# An antibody Fv against a DUF3263 domain-containing protein

The starting design was an antibody Fv that sat across a mostly helical face of a DUF3263 domain-containing protein from Actinomycetes.

Target sequence: MLSAQDRAALDLEARFWHFAGTKEMAIRRELGESPIRHYQRVVRLLGDPEAIAYAPMTCARLRAVLERRQRRVA

Starting design: VH: DVQLQESGPSLVKPSQTLSLTCSVTGDSVTSDSWSWIRKFPGNRLEYMGYVSSNGNTVYNPSLKSRISITRDTSKNQYYLDLNSVTTEDTATYYCANDEGEYWGQGTLVTVSA VL: DIVLTQSPATLSVTPGNSVSLSCRASQSVLFFFHWYQQKSHESPRLLIKAVSTRESGIPSRFSGSGSGTDFTLSINSVETEDFGMYFCQQLFTDIGTFGGGTKLEIK

Predicted complex (target, then binder):
């Protein structure tokens, strides 16, 4: 089951962000956690069927971003 | 510019509680997540735990029964309490923000009879 | 627990030469991986975050690379100010762990 914090993290990711700095300030202010902890949560949520059902478009986009980053690093 | 400074006793007796303060200037203690990290003799670093900007805590399982991290927003400080110390807790203790961007100077705490 | 193994434990280098420091994770940590420098009598200093992103103010001779289990810190043309300890850290788990460190010393 998705926690309120999990849903809030996905909702924040569903918004459009022009700048990483602005997004990171929003993570701290709205979610009450550091960006690194937020990204840990997001990575966990991308493997959670309930998160995918809650925010399918957001999860699909984030999975694509993560896969692209992993290919570039590898 | 964010600055962190550790303070507290440099000597603690076995079985007592080690209590340290981190004073934060240049940012609010509620605007970031804050960690305690220690460096043992021999250069081994251990991540002890953190308190999030919304007040939630996460502790290293190896310390879970002995560690408490708290904060005081009116003083803009956060704290480490480590109970029931032994000589194996002798280390340099650092406060740092969660992202590792800012560190205090470190304070050596020796646990000795 | 995720174990980070740094090698070599000590690296002796003549200033001007280039070096690579290795850190290996016991399981994938994705991109949740940082490098720190700690000079004598100083606190740790964040050099590289998220595998390859240099922190503001870090000289370009420092670079990070690697994949989910194998990571490298490269220092091109080592300067005398670079000698000291280097630590890797994973933050894939809530309680991040550190490597045992590599001491970079003058040859």
């Amino acid at each position: 089951m998705l926690s309120a914090q999990d849903r809030a993290a996905l909702d924040l990711e569903a918004r459009f962000w022009h700048f990483a700095g602005t997004k990171e300030m929003a993570i701290r202010r709205e979610l009450g956690e550091s960006p690194i902890r937020h990204y840990q949560r997001v990575v966990r949520l991308l493997g959670d069927p309930e998160a995918i059902a809650y925010a399918p478009m957001t999860c699909a986009r984030l999975r694509a971003v993560l896969e692209r980053r992993q290919r570039r690093v590898a | 510019d964010v600055q962190l400074q550790e303070s507290g006793p440099s000597l603690v007796k076995p079985s007592q509680t080690l209590s340290l303060t981190c004073s934060v200037t240049g940012d609010s203690v509620t605007s970031d997540s804050w960690s305690w990290i220690r460096k043992f003799p021999g250069n081994r670093l251990e991540y002890m735990g953190y308190v999030s900007s919304n007040g939630n805590t996460v502790y290293n399982p190896s310390l879970k029964s002995r560690i408490s991290i708290t904060r005081d927003t009116s003083k803009n400080q956060y704290y480490l309490d480590l109970n029931s110390v032994t000589t194996e807790d002798t280390a340099t203790y650092y406060c740092a923000n969660d992202e590792g961007e800012y560190w205090g100077q470190g304070t050596l705490v020796t646990v000795s009879a | 627990d995720i174990v980070l193994t740094q090698s070599p434990a000590t690296l002796s280098v003549t200033p001007g030469n280039s070096v690579s420091l290795s850190c290996r994770a016991s399981q994938s940590v994705l991109f949740f991986f940082h490098w720190y420098q700690q000079k004598s009598h100083e606190s740790p200093r964040l050099l590289i975050k998220a595998v390859s992103t240099r922190e503001s103010g870090i000289p370009s001779r420092f670079s990070g690379s690697g994949s989910g289990t194998d990571f490298t810190l490269s220092i091109n043309s080592v300067e005398t100010e670079d000698f000291g300890m280097y630590f890797c850290q994973q933050l894939f788990t809530d309680i991040g762990t550190f490597g045992g460190g590599t001491k970079l010393e003058i040859k």

Residues are numbered sequentially along each chain, not by an antibody scheme. Binder residues are marked VH or VL, and unmarked residues belong to the target.

VH covered a charged stretch from Arg28 to Arg37, including the loop at Glu33 and Ser34. VL lay against the helical surface formed by Ile36, Tyr39, Gln40 and Val43, and reached across to Leu66, Arg69 and Gln70. All structures and effects of sequence changes were inferred from computational predictions, not measured. Each round modified the parent, meaning the best design up to that point.

## Both sides of the interface

Round 1 made the swaps VH S33Y + E99D. VH Ser33 had only grazed Glu33 and Ser34, while VH Glu99 lay against Pro35 and Ile36 and hydrogen-bonded to the Ile36 backbone. The variant's predicted grip on the target loosened, and the parent was kept. VH Tyr33 rested on Glu33 and Arg37, and VH Asp99 gained a salt bridge to Arg28 but left Pro35. VL Lys49 also paired with Glu24, so added salt bridges did not guarantee improvement.

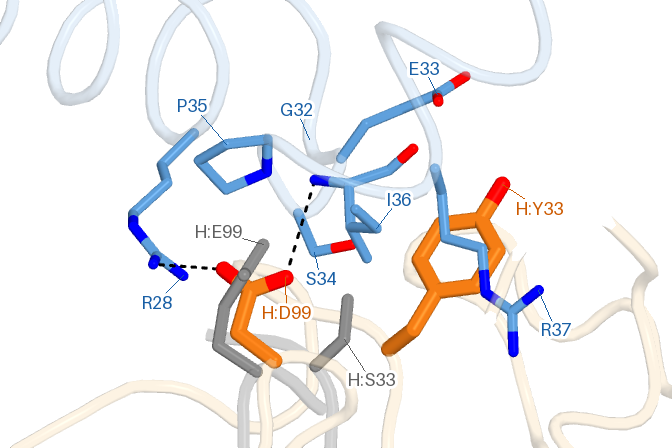
VH S33Y + E99D near target Arg28 and Gly32 through Arg37, with old side chains gray, new ones orange and target residues blue. Dashes in these pictures mark polar contacts in a single prediction; the text follows the consensus of the predictions, so the two can differ.

## The VL contact with the helices

Round 2 tried VL L30Q, replacing a leucine that touched Val43 and Gln70. With this swap present, the modelled hold stayed about the same, and the parent remained. The glutamine hydrogen-bonded to Gln70, perhaps compensating for the lost packing.

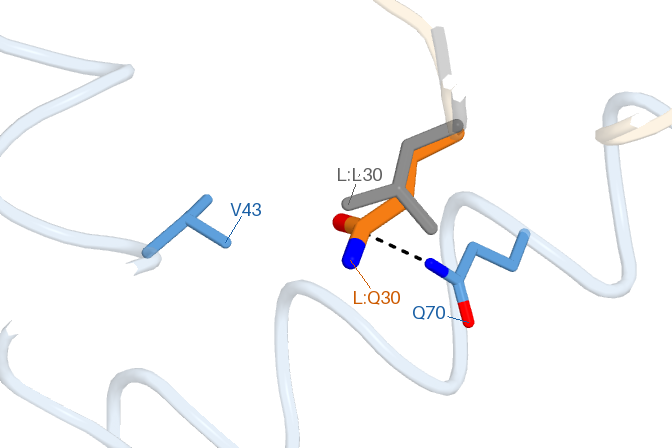
VL L30Q beside target Val43 and Gln70.

Round 3 combined VL L30Q + F31E, also replacing the phenylalanine that lay on Leu66 and Arg69. The pair appeared to impair predicted binding severely and was dropped. No reliable pose emerged. Since VL L30Q alone had been tolerated, suspicion fell on the glutamate: although Arg69 offered an opposite charge, a carboxylate is a poor substitute for a ring against leucine.

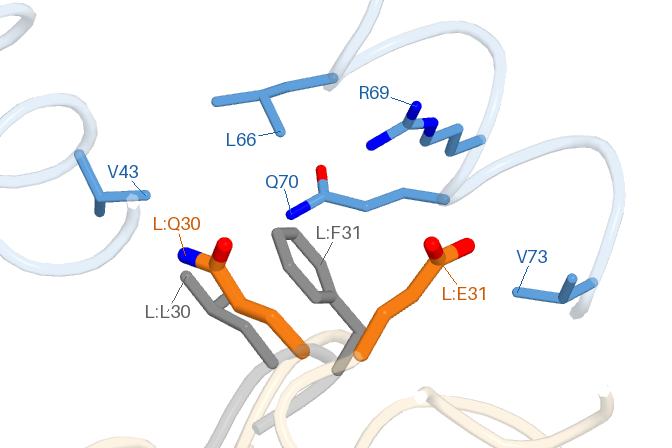
VL L30Q + F31E with target Val43, Leu66, Arg69 and Gln70.

Round 4 introduced VL L30V + F32Y + L91M. VL Leu30 had contacted Val43 and Gln70, VL Phe32 had spanned Ile36, Tyr39, Gln40 and Val43, and VL Leu91 had touched Ile36 while its backbone bonded to Gln40. Under these swaps, computed affinity moved sharply downward, and none was kept. The complex could not be modelled with confidence. Reshaping several packing residues together may have spoiled the fit, but no single swap could be blamed.

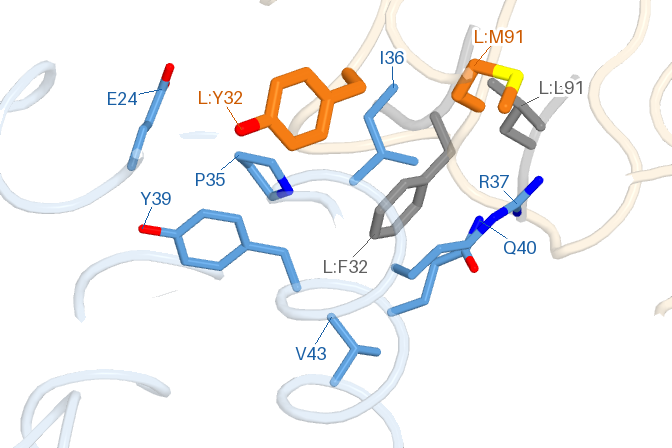
VL F32Y + L91M near target Ile36, Tyr39, Gln40 and Val43.

## VH at target Ser34 and Arg37

Round 5 tested VH D98H. The aspartate had formed a salt bridge with Arg37 and a hydrogen bond with Ser34. Predicted binding afterward was far weaker, so the aspartate stayed. The variant had no trustworthy pose, probably because a bulkier, largely neutral histidine could not replace the negative charge facing Arg37.

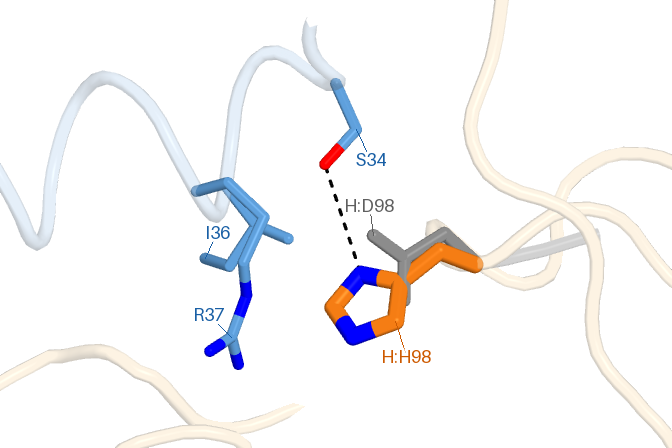
VH D98H beside target Ser34, Ile36 and Arg37.

Round 6 made VH S33D at the serine that brushed Glu33 and Ser34. This swap was predicted to leave the Fv a weaker binder and was discarded. The aspartate hydrogen-bonded to Ser34, but VH Asp98 lost its own bond there and its packing against Arg37. Competition between the aspartates, or repulsion from Glu33, could have outweighed the new bonds.

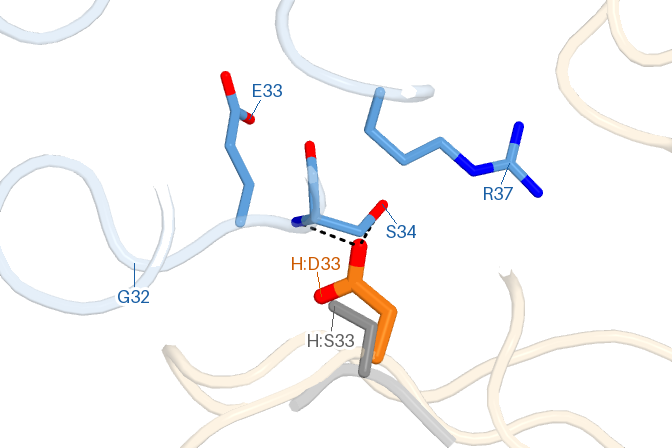
VH S33D with target Gly32, Glu33, Ser34 and Arg37.

## The third VL loop

Round 7 paired VL L91Q + D94I. VL Leu91 had touched Ile36 and bonded through its backbone to Gln40, and the VL Asp94 backbone had bonded to Arg37. The modelled grip tightened, and this variant became the parent. Both new residues kept the old contacts, which therefore did not explain the gain or reveal which swap mattered.

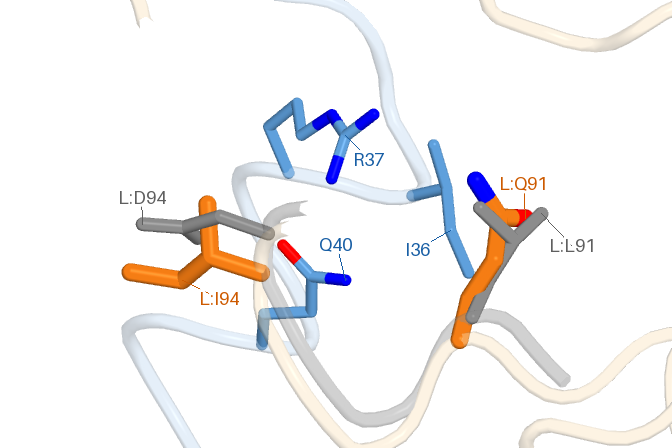
VL L91Q + D94I near target Ile36, Arg37 and Gln40.

## The second VH loop and first VL loop

Round 8 joined VH N54Y + VL F32L. VH Asn54 had hydrogen-bonded to the backbones of Leu31 and Gly32, and VL Phe32 had covered Ile36, Tyr39, Gln40 and Val43. With both swaps present, the predicted hold loosened, and neither was retained. VH Tyr54 offered packing in place of hydrogen bonds, VL Leu32 reached only Gln40 and Val43, and VH Ser33 lost a bond it had acquired to the Ser34 backbone. Extra packing by other VL residues apparently did not compensate.

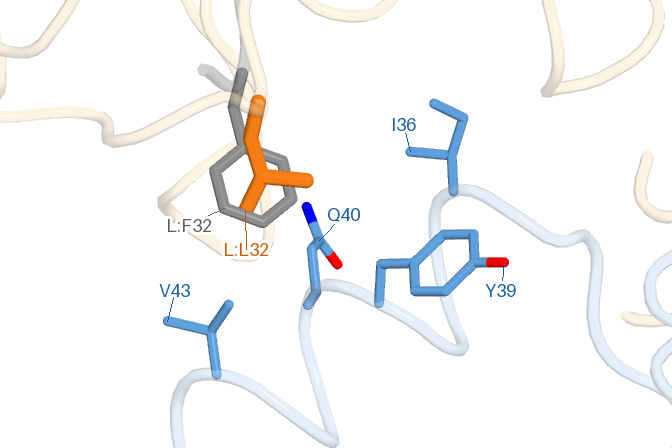
VL F32L against target Ile36, Tyr39, Gln40 and Val43.

Round 9 tried VH S52D, at a serine in faint contact with Gly32. The swap appeared to improve computed binding and was carried forward. The aspartate touched Gly32 just as lightly, and VH Asn54 stopped packing there, so the contacts gave no explanation. Longer-range attraction to the target's arginines was one possibility.

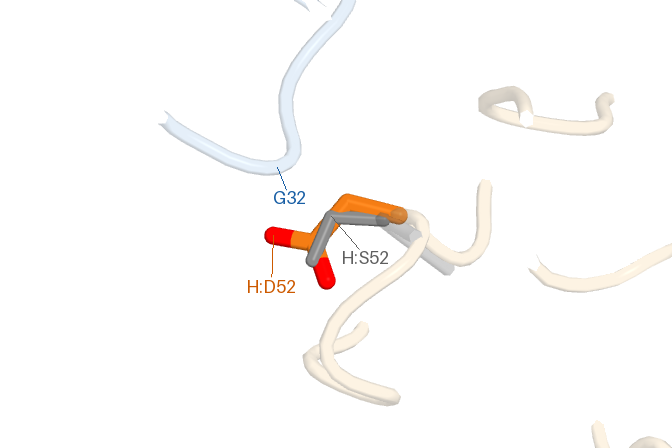
VH S52D beside target Gly32.

Round 10 made VL L30Y, where the leucine now only skimmed Val43 and Gln70. Under this swap, predicted affinity moved downward, and the parent stood. The tyrosine settled on Leu66, while VH Asp98 lost its packing against Ser34. In this background, the larger ring may have shifted how the Fv sat.

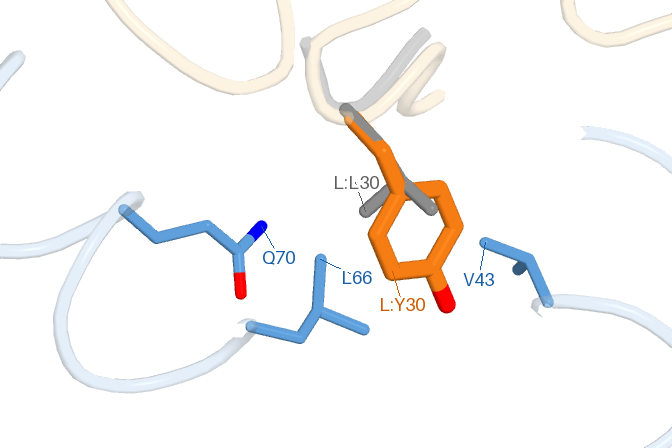
VL L30Y with target Val43, Leu66 and Gln70.

## The charged patch and the periphery

Round 11 introduced VH D32Y + S33Q. VH Asp32 had formed a salt bridge with Arg28, and VH Ser33 had bonded to the Ser34 backbone. Modelled binding afterward was weaker, and the pair was set aside. VH Tyr32 found no lasting contact, although VH Glu99 took over Arg28. VH Gln33 bonded to Ser34, but VH Ser53, VH Asn54 and VH Asp98 gave up hydrogen bonds. As in round 6, new bonds to Ser34 seemed to come at the neighbors' expense.

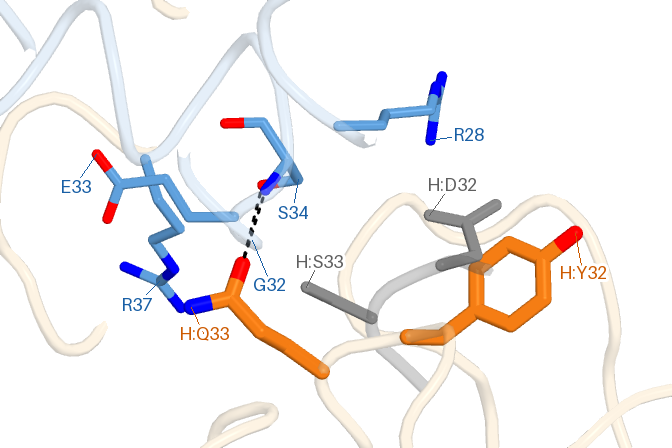
VH D32Y + S33Q near target Arg28, Glu33, Ser34 and Arg37.

Round 12 tested VL E55V, at a residue with no persistent target contact. Swapping in valine left a roughly equally good binder in the prediction, and the parent was unchanged. The valine did not engage the target either, which likely explained the indifference.

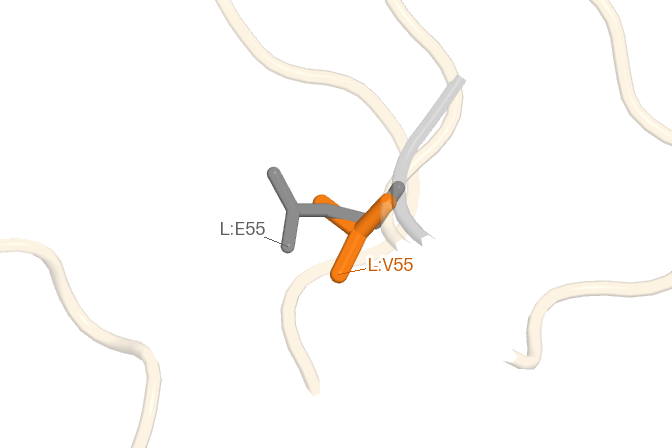
VL E55V, with no target residue near enough to draw.

Round 13 combined VH Y50A + S53V. VH Tyr50 had leaned on Arg37, and VH Ser53 had touched and hydrogen-bonded to Gly32. The predicted grip loosened greatly, and both swaps were dropped. VH Ala50 fell short of the target, VH Val53 kept the backbone bond but lacked the serine's hydroxyl bond, and VH Asp98 lost packing with Ser34. Either swap could have driven the decline.

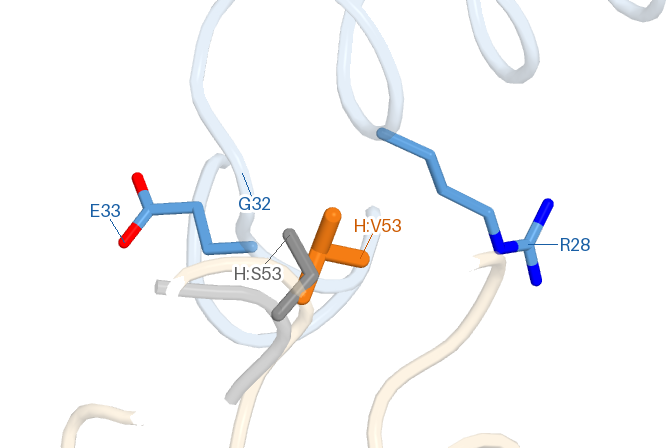
VH S53V near target Arg28, Gly32 and Glu33.

## Target Glu33 and the helical face

Round 14 made VH S33K + VL L30Y + VL F32L. VH Ser33 had bonded to the Ser34 backbone, VL Leu30 had grazed Val43 and Gln70, and VL Phe32 had rested on Tyr39, Gln40 and Val43. With all three present, the computed hold tightened, giving a new parent.

VH Lys33 formed a salt bridge with Glu33, supplying a complementary charge that tyrosine, aspartate and glutamine had lacked. VL Tyr30 spread across Val43, Leu66 and Gln70, VL Leu32 kept the phenylalanine's partners, and VL Ser28 bonded to Gln70. VH Glu99 replaced VH Asp32 in the salt bridge to Arg28, while VH Tyr47 and VH Tyr50 released Arg37. Both VL swaps had earlier appeared in poorer variants. The smaller leucine may have made room for the tyrosine, or the lysine may have carried them both.

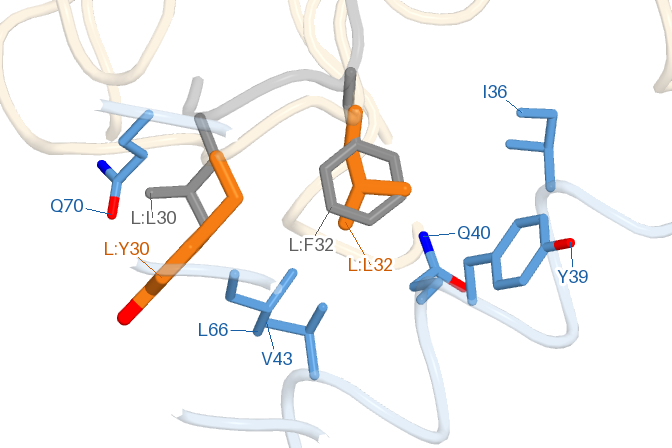
VL L30Y + F32L against target Tyr39, Gln40, Val43, Leu66 and Gln70.

Round 15 tried VL F31E + Q91Y. VL Phe31 had contacted Tyr39, Leu66 and Arg69, and VL Gln91 had touched Ile36 and bonded through its backbone to Gln40. The pair appeared to impair modelled binding drastically and was rejected. No dependable pose was found. The resemblance to round 3 suggested that losing the VL Phe31 ring was costly, though the tyrosine's bulk could have contributed.

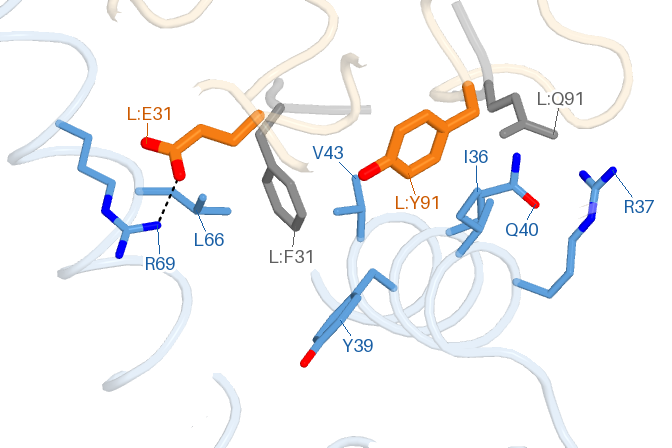
VL F31E + Q91Y near target Ile36, Tyr39, Gln40, Leu66 and Arg69.

## The whole interface

The best design came from round 14 and carried VH S33K + S52D with VL L30Y + F32L + L91Q + D94I. It was predicted to bind far better than the starting design, with a confidently modelled interface.

Final design: VH: DVQLQESGPSLVKPSQTLSLTCSVTGDSVTSDKWSWIRKFPGNRLEYMGYVDSNGNTVYNPSLKSRISITRDTSKNQYYLDLNSVTTEDTATYYCANDEGEYWGQGTLVTVSA VL: DIVLTQSPATLSVTPGNSVSLSCRASQSVYFLFHWYQQKSHESPRLLIKAVSTRESGIPSRFSGSGSGTDFTLSINSVETEDFGMYFCQQQFTIIGTFGGGTKLEIK

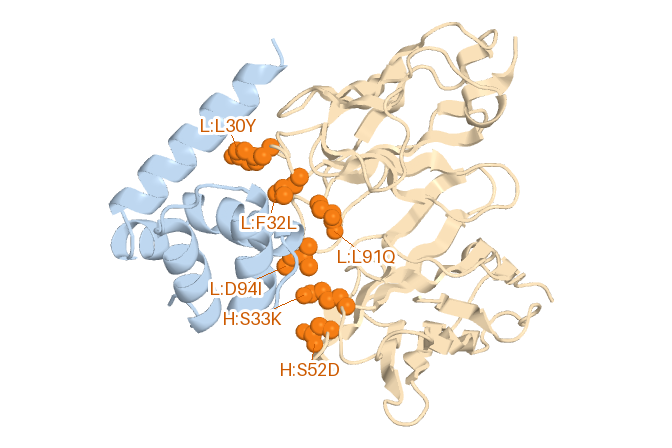
The final complex, with the target pale blue, the binder pale orange and side chains that differ from the start as orange spheres.

On the VH side, the predictions favored complementary charges: VH Asp98 against Arg37, VH Lys33 against Glu33, and an acid, finally VH Glu99, against Arg28. They also favored VH Asp52, the only swap shown to help alone, despite its minimal contact.

On the VL side, they favored aromatic and nonpolar cover for Tyr39, Val43 and Leu66, supplied by VL Phe31 and VL Phe92 together with VL Tyr30 and VL Leu32. The latter two were favored only as a set with VH Lys33. VL residues 91, 93 and 94 held Gln40 and Arg37 through their backbones, with VL Gln91 and VL Ile94 preferred as a pair.

The predictions argued against histidine in place of VH Asp98, an acid at VH position 33 and, most likely, an acid at VL position 31. Variants that gave up side-chain hydrogen bonds from VH Ser53 or VH Asn54 also fared worse, though neither change was tested alone.